**Scientist:** The target is a DUF4375 domain-containing protein, possibly just one domain of it. The site is a mostly helical surface where arginines surround hydrophobic side chains.

The target sequence is: MPKKATTTDAELILKLYDLRRETEMRKARNWWGNEFWPQSADDLIRIATSFGSQENAWLRQVAGYWDMAASLVLRGALSEELFLEPGNSGELFFTFAKVEPYVQEFREKMQSPEAFVNIERLVTKTEQTRERFARMKERIAAFQKRRADVAKAS

The starting design, a 93-residue minibinder, is: MNNEEKVQDYREFVDLILNISPTLKIAQDLAAELKDFIKELKNEELEKIAEEYISKYEEELKKIKDDEERVDLFKDMFFSLMDELKKVAKRQQ

Predicted starting complex, target first:
């Protein structure tokens, strides 16, 4: 039987929540949601190699945060069932869905094979997480297409 | 996925986006996408319910110019609609 979530797991969830409400992290999350819409691996690489830029720092903060959270789950330090509640992990799926089409080329060109690896492992671990991730990709694609259509019409 | 599950999934997506980026532009884009989502349900009863909510929203929107109030109006309409659609879709099972 899978291990039952504990109060320690709940404390870790609350700590993760608190960490992503930190002022700079909230700005990074807002940027990821509102402004960061990569169309190629080169878009990611440009930001990742813009050392000293705000976008570089925000990319690293968001990616690093969710990859660390995923690693805790994968290593059994945080209950998978509790973390996969939509309110606790929805943003992890959103975050990775935006970059997933480009991540393999990004890893190769940046010589960074570990980039997003724990996030990827988590969203592909089970049939349930793969289906959830596929749905997130569909919603992002539809939303992005509508934004592009509106921009062209104006 | 059945319609109840589709509604819950979409509700979670919109809630996520608005939590990260609660801007007028995002709310306007989501309002437009909502019409496409409703068509995807392929369910006459759910479509009729949604049309009523959306029509009321569009009428009330004409009275509001403040960006934050317009975002709040969308949120009130959207989440009330999703809760009603989920309830009706569940009963249809």
């Amino acid at each position: 039987m899978p291990k039952k979530a504990t109060t320690t797991d709940a404390e870790l969830i609350l700590k993760l929540y608190d960490l992503r409400r930190e002022t700079e992290m909230r700005k990074a999350r807002n940027w990821w949601g509102n402004e960061f819409w990569p169309q190629s691996a080169d878009d990611l690489i440009r930001i990742a190699t813009s050392f000293g830029s705000q976008e570089n720092a925000w990319l690293r903060q968001v990616a690093g945060y969710w990859d660390m959270a995923a690693s805790l789950v994968l290593r059994g330090a945080l209950s998978e069932e509790l973390f996969l509640e939509p309110g606790n992990s929805g943003e992890l799926f959103f975050t990775f869905a935006k970059v997933e089409p480009y991540v393999q080329e990004f890893r190769e060109k940046m010589q960074s094979p570990e980039a997003f690896v724990n996030i990827e492992r988590l969203v592909t671990k089970t049939e349930q997480t793969r289906e959830r991730f596929a749905r997130m990709k569909e919603r992002i694609a539809a939303f992005q297409k509508r934004r592009a259509d509106v921009a062209k019409a104006s | 996925m059945n319609n109840e599950e589709k509604v819950q999934d979409y509700r979670e997506f919109v809630d996520l986006i608005l939590n990260i980026s609660p801007t007028l532009k995002i709310a306007q884009d989501l309002a437009a996408e909502l019409k496409d989502f409703i068509k995807e349900l392929k369910n006459e009863e759910l479509e009729k319910i949604a049309e009523e909510y959306i029509s009321k929203y569009e009428e009330e929107l004409k009275k509001i110019k403040d960006d934050e109030e317009r975002v709040d109006l969308f949120k009130d309409m959207f989440f009330s609609l999703m809760d009603e659609l989920k309830k009706v879709a569940k009963r249809q099972q």

**Colleague:** Every structure and outcome we discuss is a model's prediction, plausible but not confirmed by measurement.

**Scientist:** What does Q28K+K65E+E84K do in the first round?

**Colleague:** Computed binding holds level. These binder positions, in helix 2, a loop and helix 4, make no lasting contact with the target before or after. The starting design remains our template, the best so far.

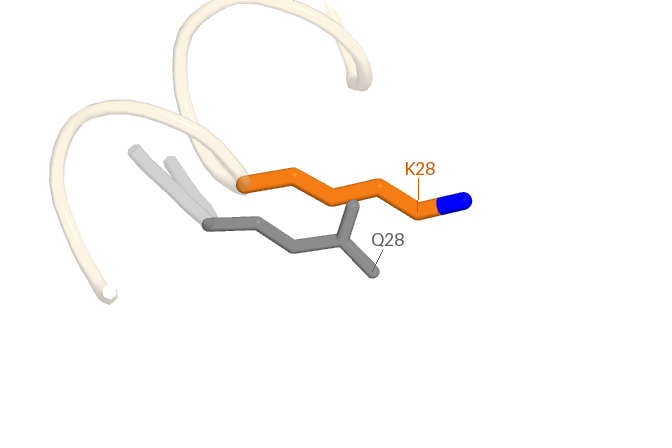
Q28K, with no target residue near enough to draw; close-ups show the old side chain in gray, the new in orange and target residues in blue. Dashes in these pictures mark polar contacts in a single prediction; the text counts only contacts that most of the models share.

**Scientist:** And F13Q+L16H+S21N?

**Colleague:** A large predicted loss. In the template's helix 1, Phe13 lies against target Met136, Arg139 and Phe143, and Leu16 against target Gly90, Glu91 and Phe94. The mutant cannot be placed reliably. Polar replacements probably spoil that hydrophobic packing, though no single mutation can be blamed.

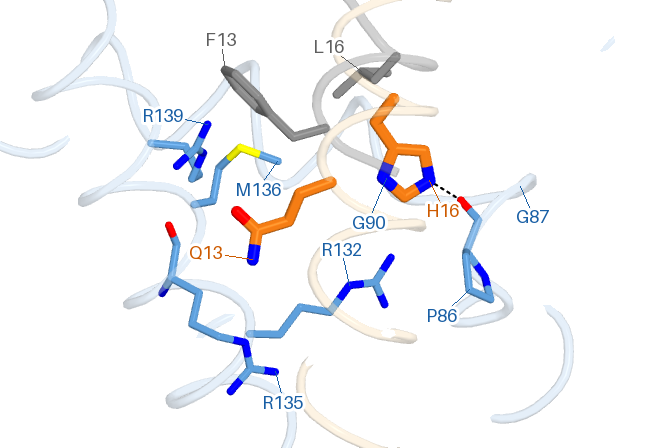
L16H and F13Q, with target residues including Gly90, Met136 and Arg139.

**Scientist:** What about S21Y alone?

**Colleague:** It comes out behind in the prediction. The binder's loop residue Ser21 only grazes target Asn30 and Asn34. Tyrosine may be too bulky there, but its placement is too uncertain to tell.

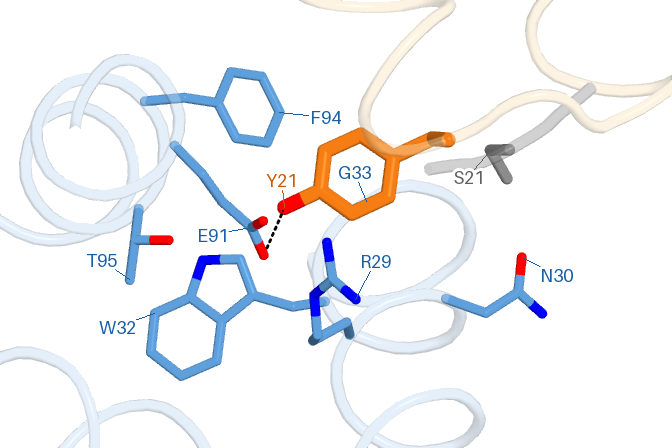
S21Y, with target residues including Asn30, Trp32 and Gly33.

**Scientist:** How does E12M fare in helix 1?

**Colleague:** The calculation has no preference. Either side chain rests on target Pro86, so extra hydrophobicity seems to add little. Binder Phe13 also loses touch with target Phe143.

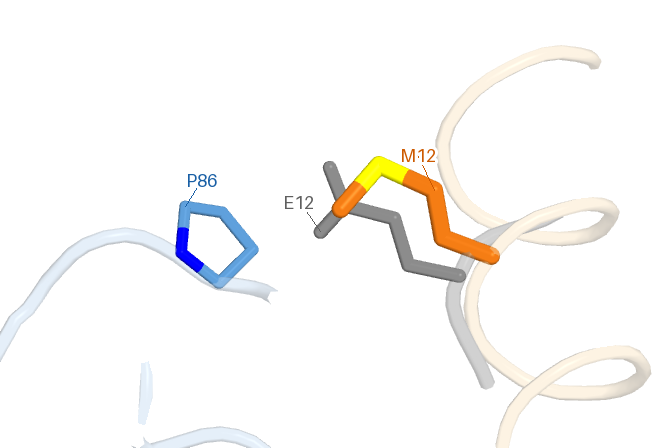
E12M beside target Pro86.

**Scientist:** And D9N+N19Q+D36A?

**Colleague:** Predicted binding is about the same. Binder Asp9 and Asp36 give up salt bridges to target Arg135 and Arg146, respectively, and position 19 loses a faint contact with target Arg29. Those bridges may be worth little because water competes for the charges.

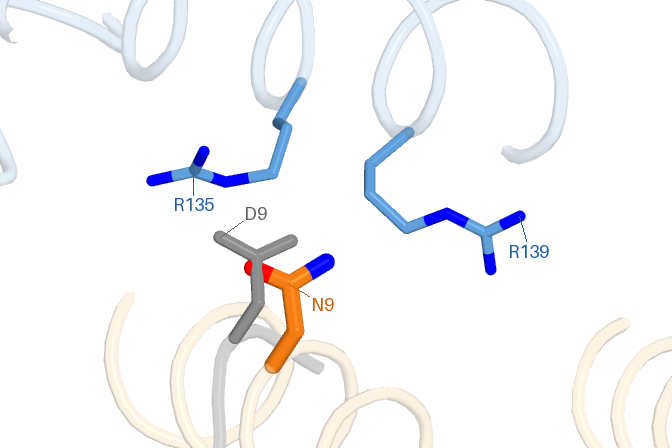
D9N with target Arg135 and Arg139.

**Scientist:** What happens with L16Y?

**Colleague:** Computed binding goes down sharply. Leucine's fit against target Gly90, Glu91 and Phe94 gives way to an uncertain binding arrangement. Glycine lets a side chain approach the backbone closely, perhaps leaving no room for a phenol ring.

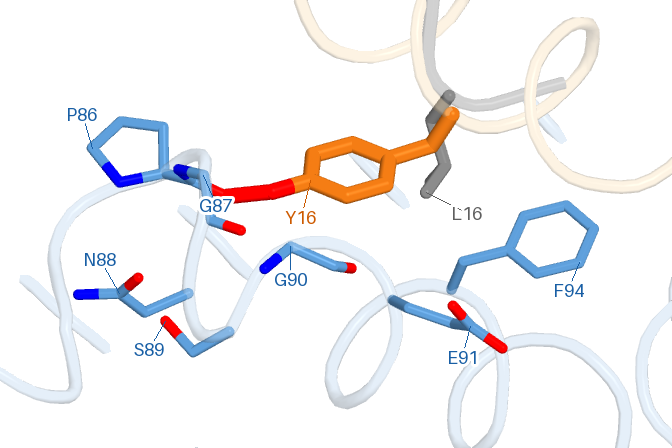
L16Y, with target residues including Gly90, Glu91 and Phe94.

**Scientist:** And L16R?

**Colleague:** It is strongly disfavored by the calculation. Arginine could in principle pair with target Glu91, but no dependable arrangement emerges. Together with the tyrosine and histidine variants, this suggests the spot needs a compact, nonpolar side chain.

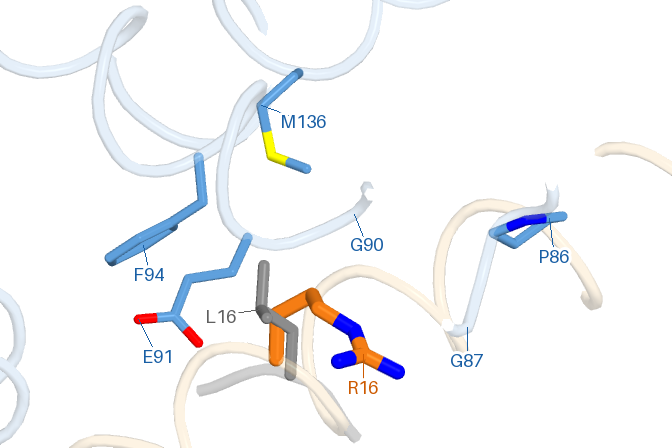
L16R, with target residues including Glu91, Phe94 and Met136.

**Scientist:** What about I20M, at the end of helix 1?

**Colleague:** A large predicted gain, making this the template. Methionine keeps isoleucine's contacts with target Glu91 and Phe94 and also reaches Arg29 and Trp32. Binder Phe13 now meets target Phe94, and binder Ser21 hydrogen-bonds to the target backbone at Asn30 and Asn34. A more flexible side chain may let this whole region settle in.

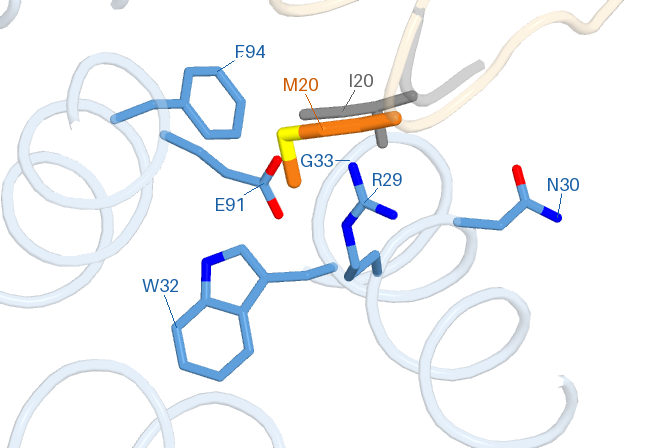
I20M, with target residues including Arg29, Trp32, Glu91 and Phe94.

**Scientist:** What does D36A do by itself, in helix 2?

**Colleague:** Computed binding hardly moves, so Asp36 stays. Alanine trades the salt bridge with target Arg146 for a glancing touch, again suggesting that bridge is dispensable.

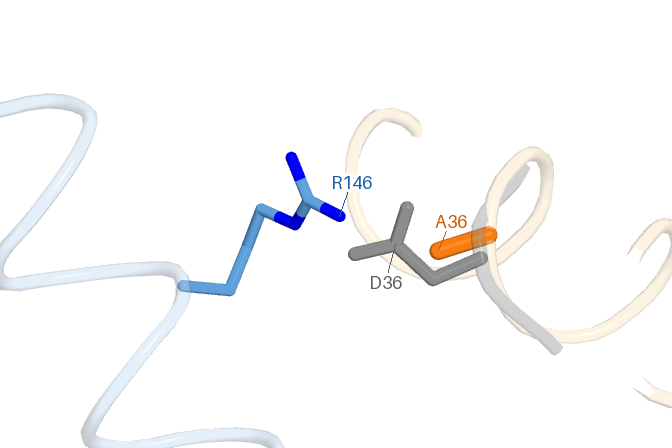
D36A beside target Arg146.

**Scientist:** And I26T+A32G+D36A, all in helix 2?

**Colleague:** That comes out far ahead in the prediction and becomes the template. Binder Thr26 loses isoleucine's contact with target Phe143 but hydrogen-bonds to target Asn34. Binder position 32 leaves target Arg146 and brushes Val150, while Ala36 rests against that arginine. In helix 1, binder Tyr10 shifts from target Arg139 to Arg146, and Glu12 gains a salt bridge to Arg139. Threonine's hydroxyl plausibly suits the asparagine, but although D36A alone is neutral, the credit cannot be divided.

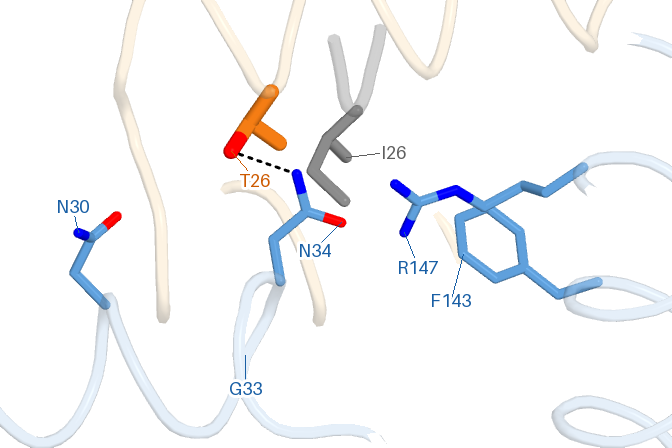
I26T, with target residues including Asn34 and Phe143.

**Scientist:** How about D29A?

**Colleague:** It is predicted to diminish binding. Binder Asp29 hydrogen-bonds to target Asn34 and forms a salt bridge with Arg147. Alanine does neither, probably removing a useful link across the site.

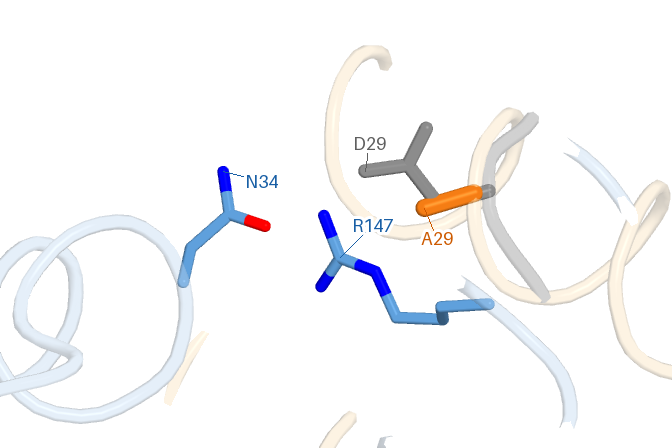
D29A with target Asn34 and Arg147.

**Scientist:** And F37E, further along helix 2?

**Colleague:** Computed binding goes down steeply. Binder Phe37 lies against target Arg146, whereas glutamate pairs with target Arg139. Binder Asp9 loses its packing against Arg139, Glu12 loses its bridge, and Tyr10 moves back there. The new charge pair apparently cannot replace the ring and the arrangement it supports.

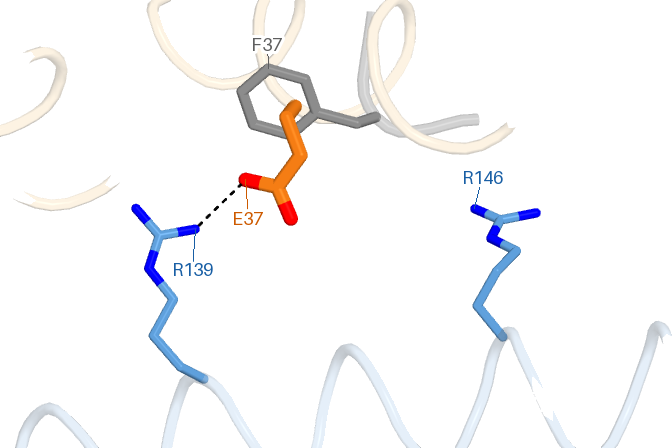
F37E with target Arg139 and Arg146.

**Scientist:** What does M1E do at the binder's N terminus?

**Colleague:** It is neutral in the prediction and is not kept. Neither residue holds on to the target in this template.

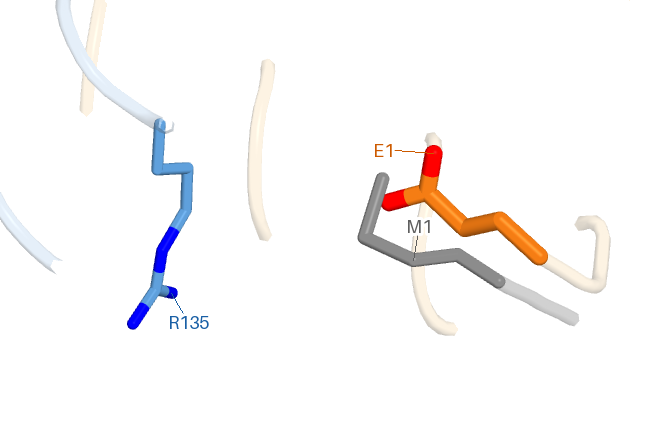
M1E with target Arg135.

**Scientist:** And E33N, in helix 2?

**Colleague:** It is predicted to boost binding and joins the template. Asparagine still lies against target Phe143 and Arg146, replaces the Arg146 salt bridge with a hydrogen bond, and hydrogen-bonds to Phe143's backbone. The shorter amide seems to fit better, even though binder Asp29 loses its bridge to target Arg147.

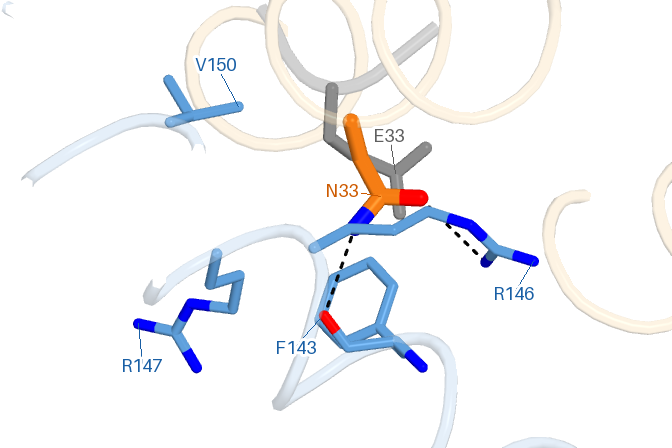
E33N with target Phe143, Arg146, Arg147 and Val150.

**Scientist:** What about F37Q?

**Colleague:** It comes out far behind in the prediction. Glutamine hydrogen-bonds to target Arg139, but the packing against Arg146 goes, and binder Asp9, Tyr10 and Glu12 are disturbed as with glutamate. Since a neutral replacement also suffers, the missing ring is a likelier cause than charge.

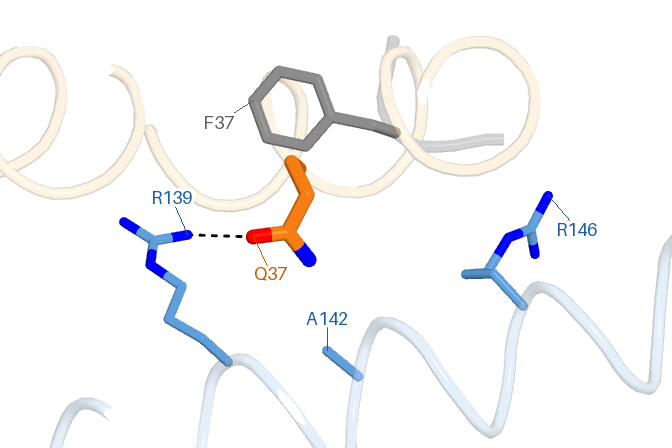
F37Q with target Arg139, Ala142 and Arg146.

**Scientist:** And A36L?

**Colleague:** There is no clear predicted change, so Ala36 stays. Leucine extends beyond target Arg146 to Asp149 and Val150, but binder Tyr10 leaves Arg146 and binder Ser21 loses its bond to the backbone of target Asn30. These effects may cancel.

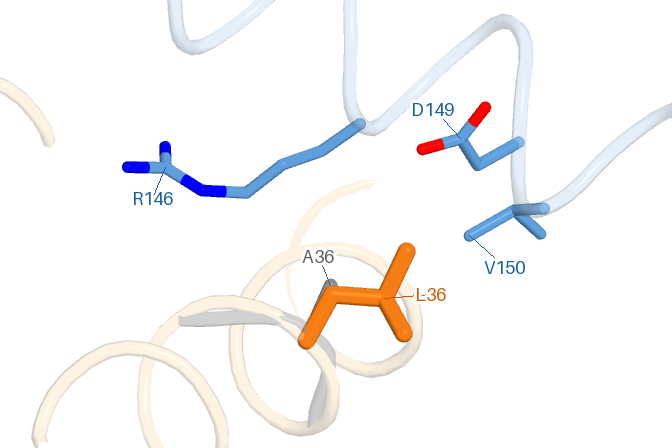
A36L with target Arg146, Asp149 and Val150.

**Scientist:** How does K25Y fare, early in helix 2?

**Colleague:** The calculation puts it level with the template, which keeps Lys25. Tyrosine replaces a like-charge encounter with target Arg147 by a hydrogen bond, and binder Asp29 regains its salt bridge. That looks helpful, so the contacts don't explain the tie.

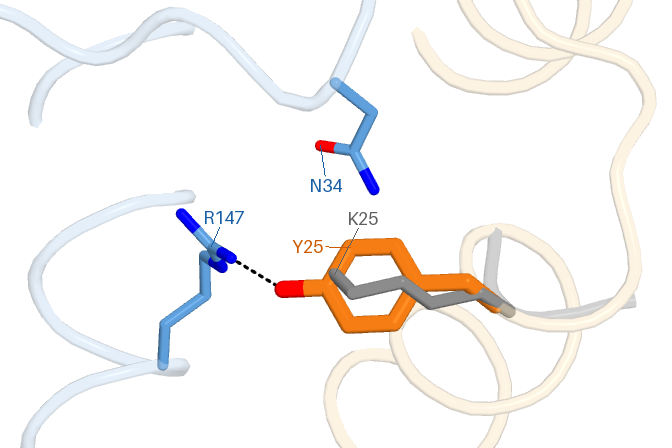
K25Y with target Asn34 and Arg147.

**Scientist:** And M20L?

**Colleague:** Computed binding is essentially unchanged, and Met20 stays. Leucine retains contact with target Gly33, Glu91 and Phe94 and gains Arg29, while losing Trp32 and a backbone hydrogen bond with Asn30. Unlike isoleucine, neither leucine nor methionine branches next to the backbone, which may matter more than reach.

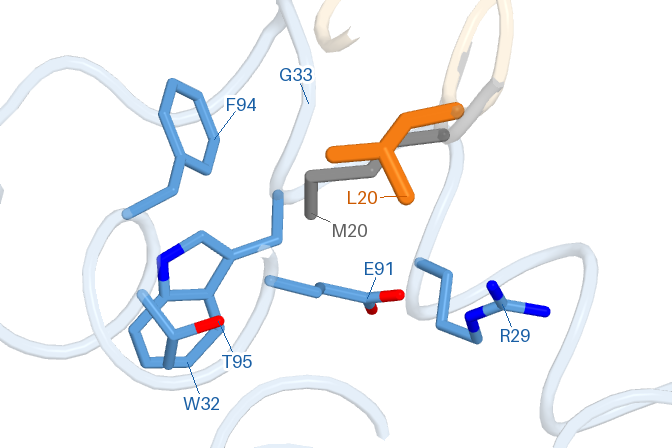
M20L, with target residues including Arg29, Gly33, Glu91 and Phe94.

**Scientist:** Which design is best overall?

**Colleague:** The one carrying I20M+I26T+A32G+E33N+D36A. It comes out far ahead of the start in the prediction, with a confidently modelled interface.

Its sequence is: MNNEEKVQDYREFVDLILNMSPTLKTAQDLAGNLKAFIKELKNEELEKIAEEYISKYEEELKKIKDDEERVDLFKDMFFSLMDELKKVAKRQQ

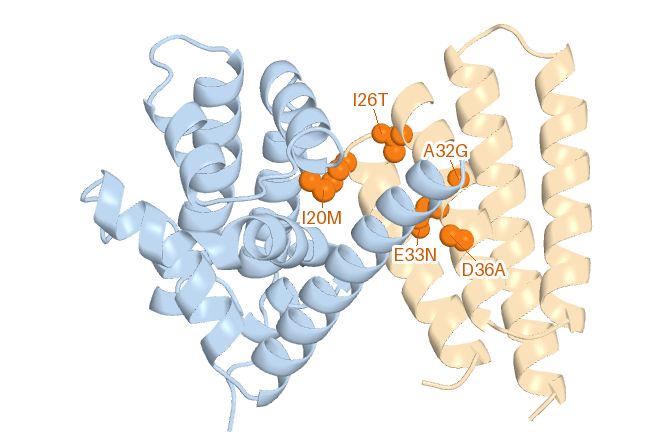
The final complex, with the target in pale blue, the binder in pale orange and side chains that differ from the start as orange spheres.

**Scientist:** So what does this target want from a binder?

**Colleague:** The predictions favor a hydrophobic face on helix 1, with binder Phe13, Leu16, Ile17 and Met20 gathered around target Phe94 and extending to Trp32, Met136 and Phe143. Leucine is preferred at 16, and methionine or leucine suits 20. The case for Phe13 and Ile17 rests mainly on contacts. The adjoining loop does better with serine than tyrosine at 21.

On helix 2, they favor short polar side chains: binder Thr26 and Asp29 hydrogen-bonding to target Asn34, and binder Asn33 to target Arg146 and the Phe143 backbone. Thr26 is supported only as part of a combination. Position 37 is best left as phenylalanine, lying against target Arg146, while 36 is tolerant.

The calculations disfavor bulky or charged residues at 16, polar ones at 37, and trimming Asp29 to alanine. Despite the site's many arginines, a new salt bridge or hydrogen bond is not expected to repay the loss of hydrophobic packing at 37.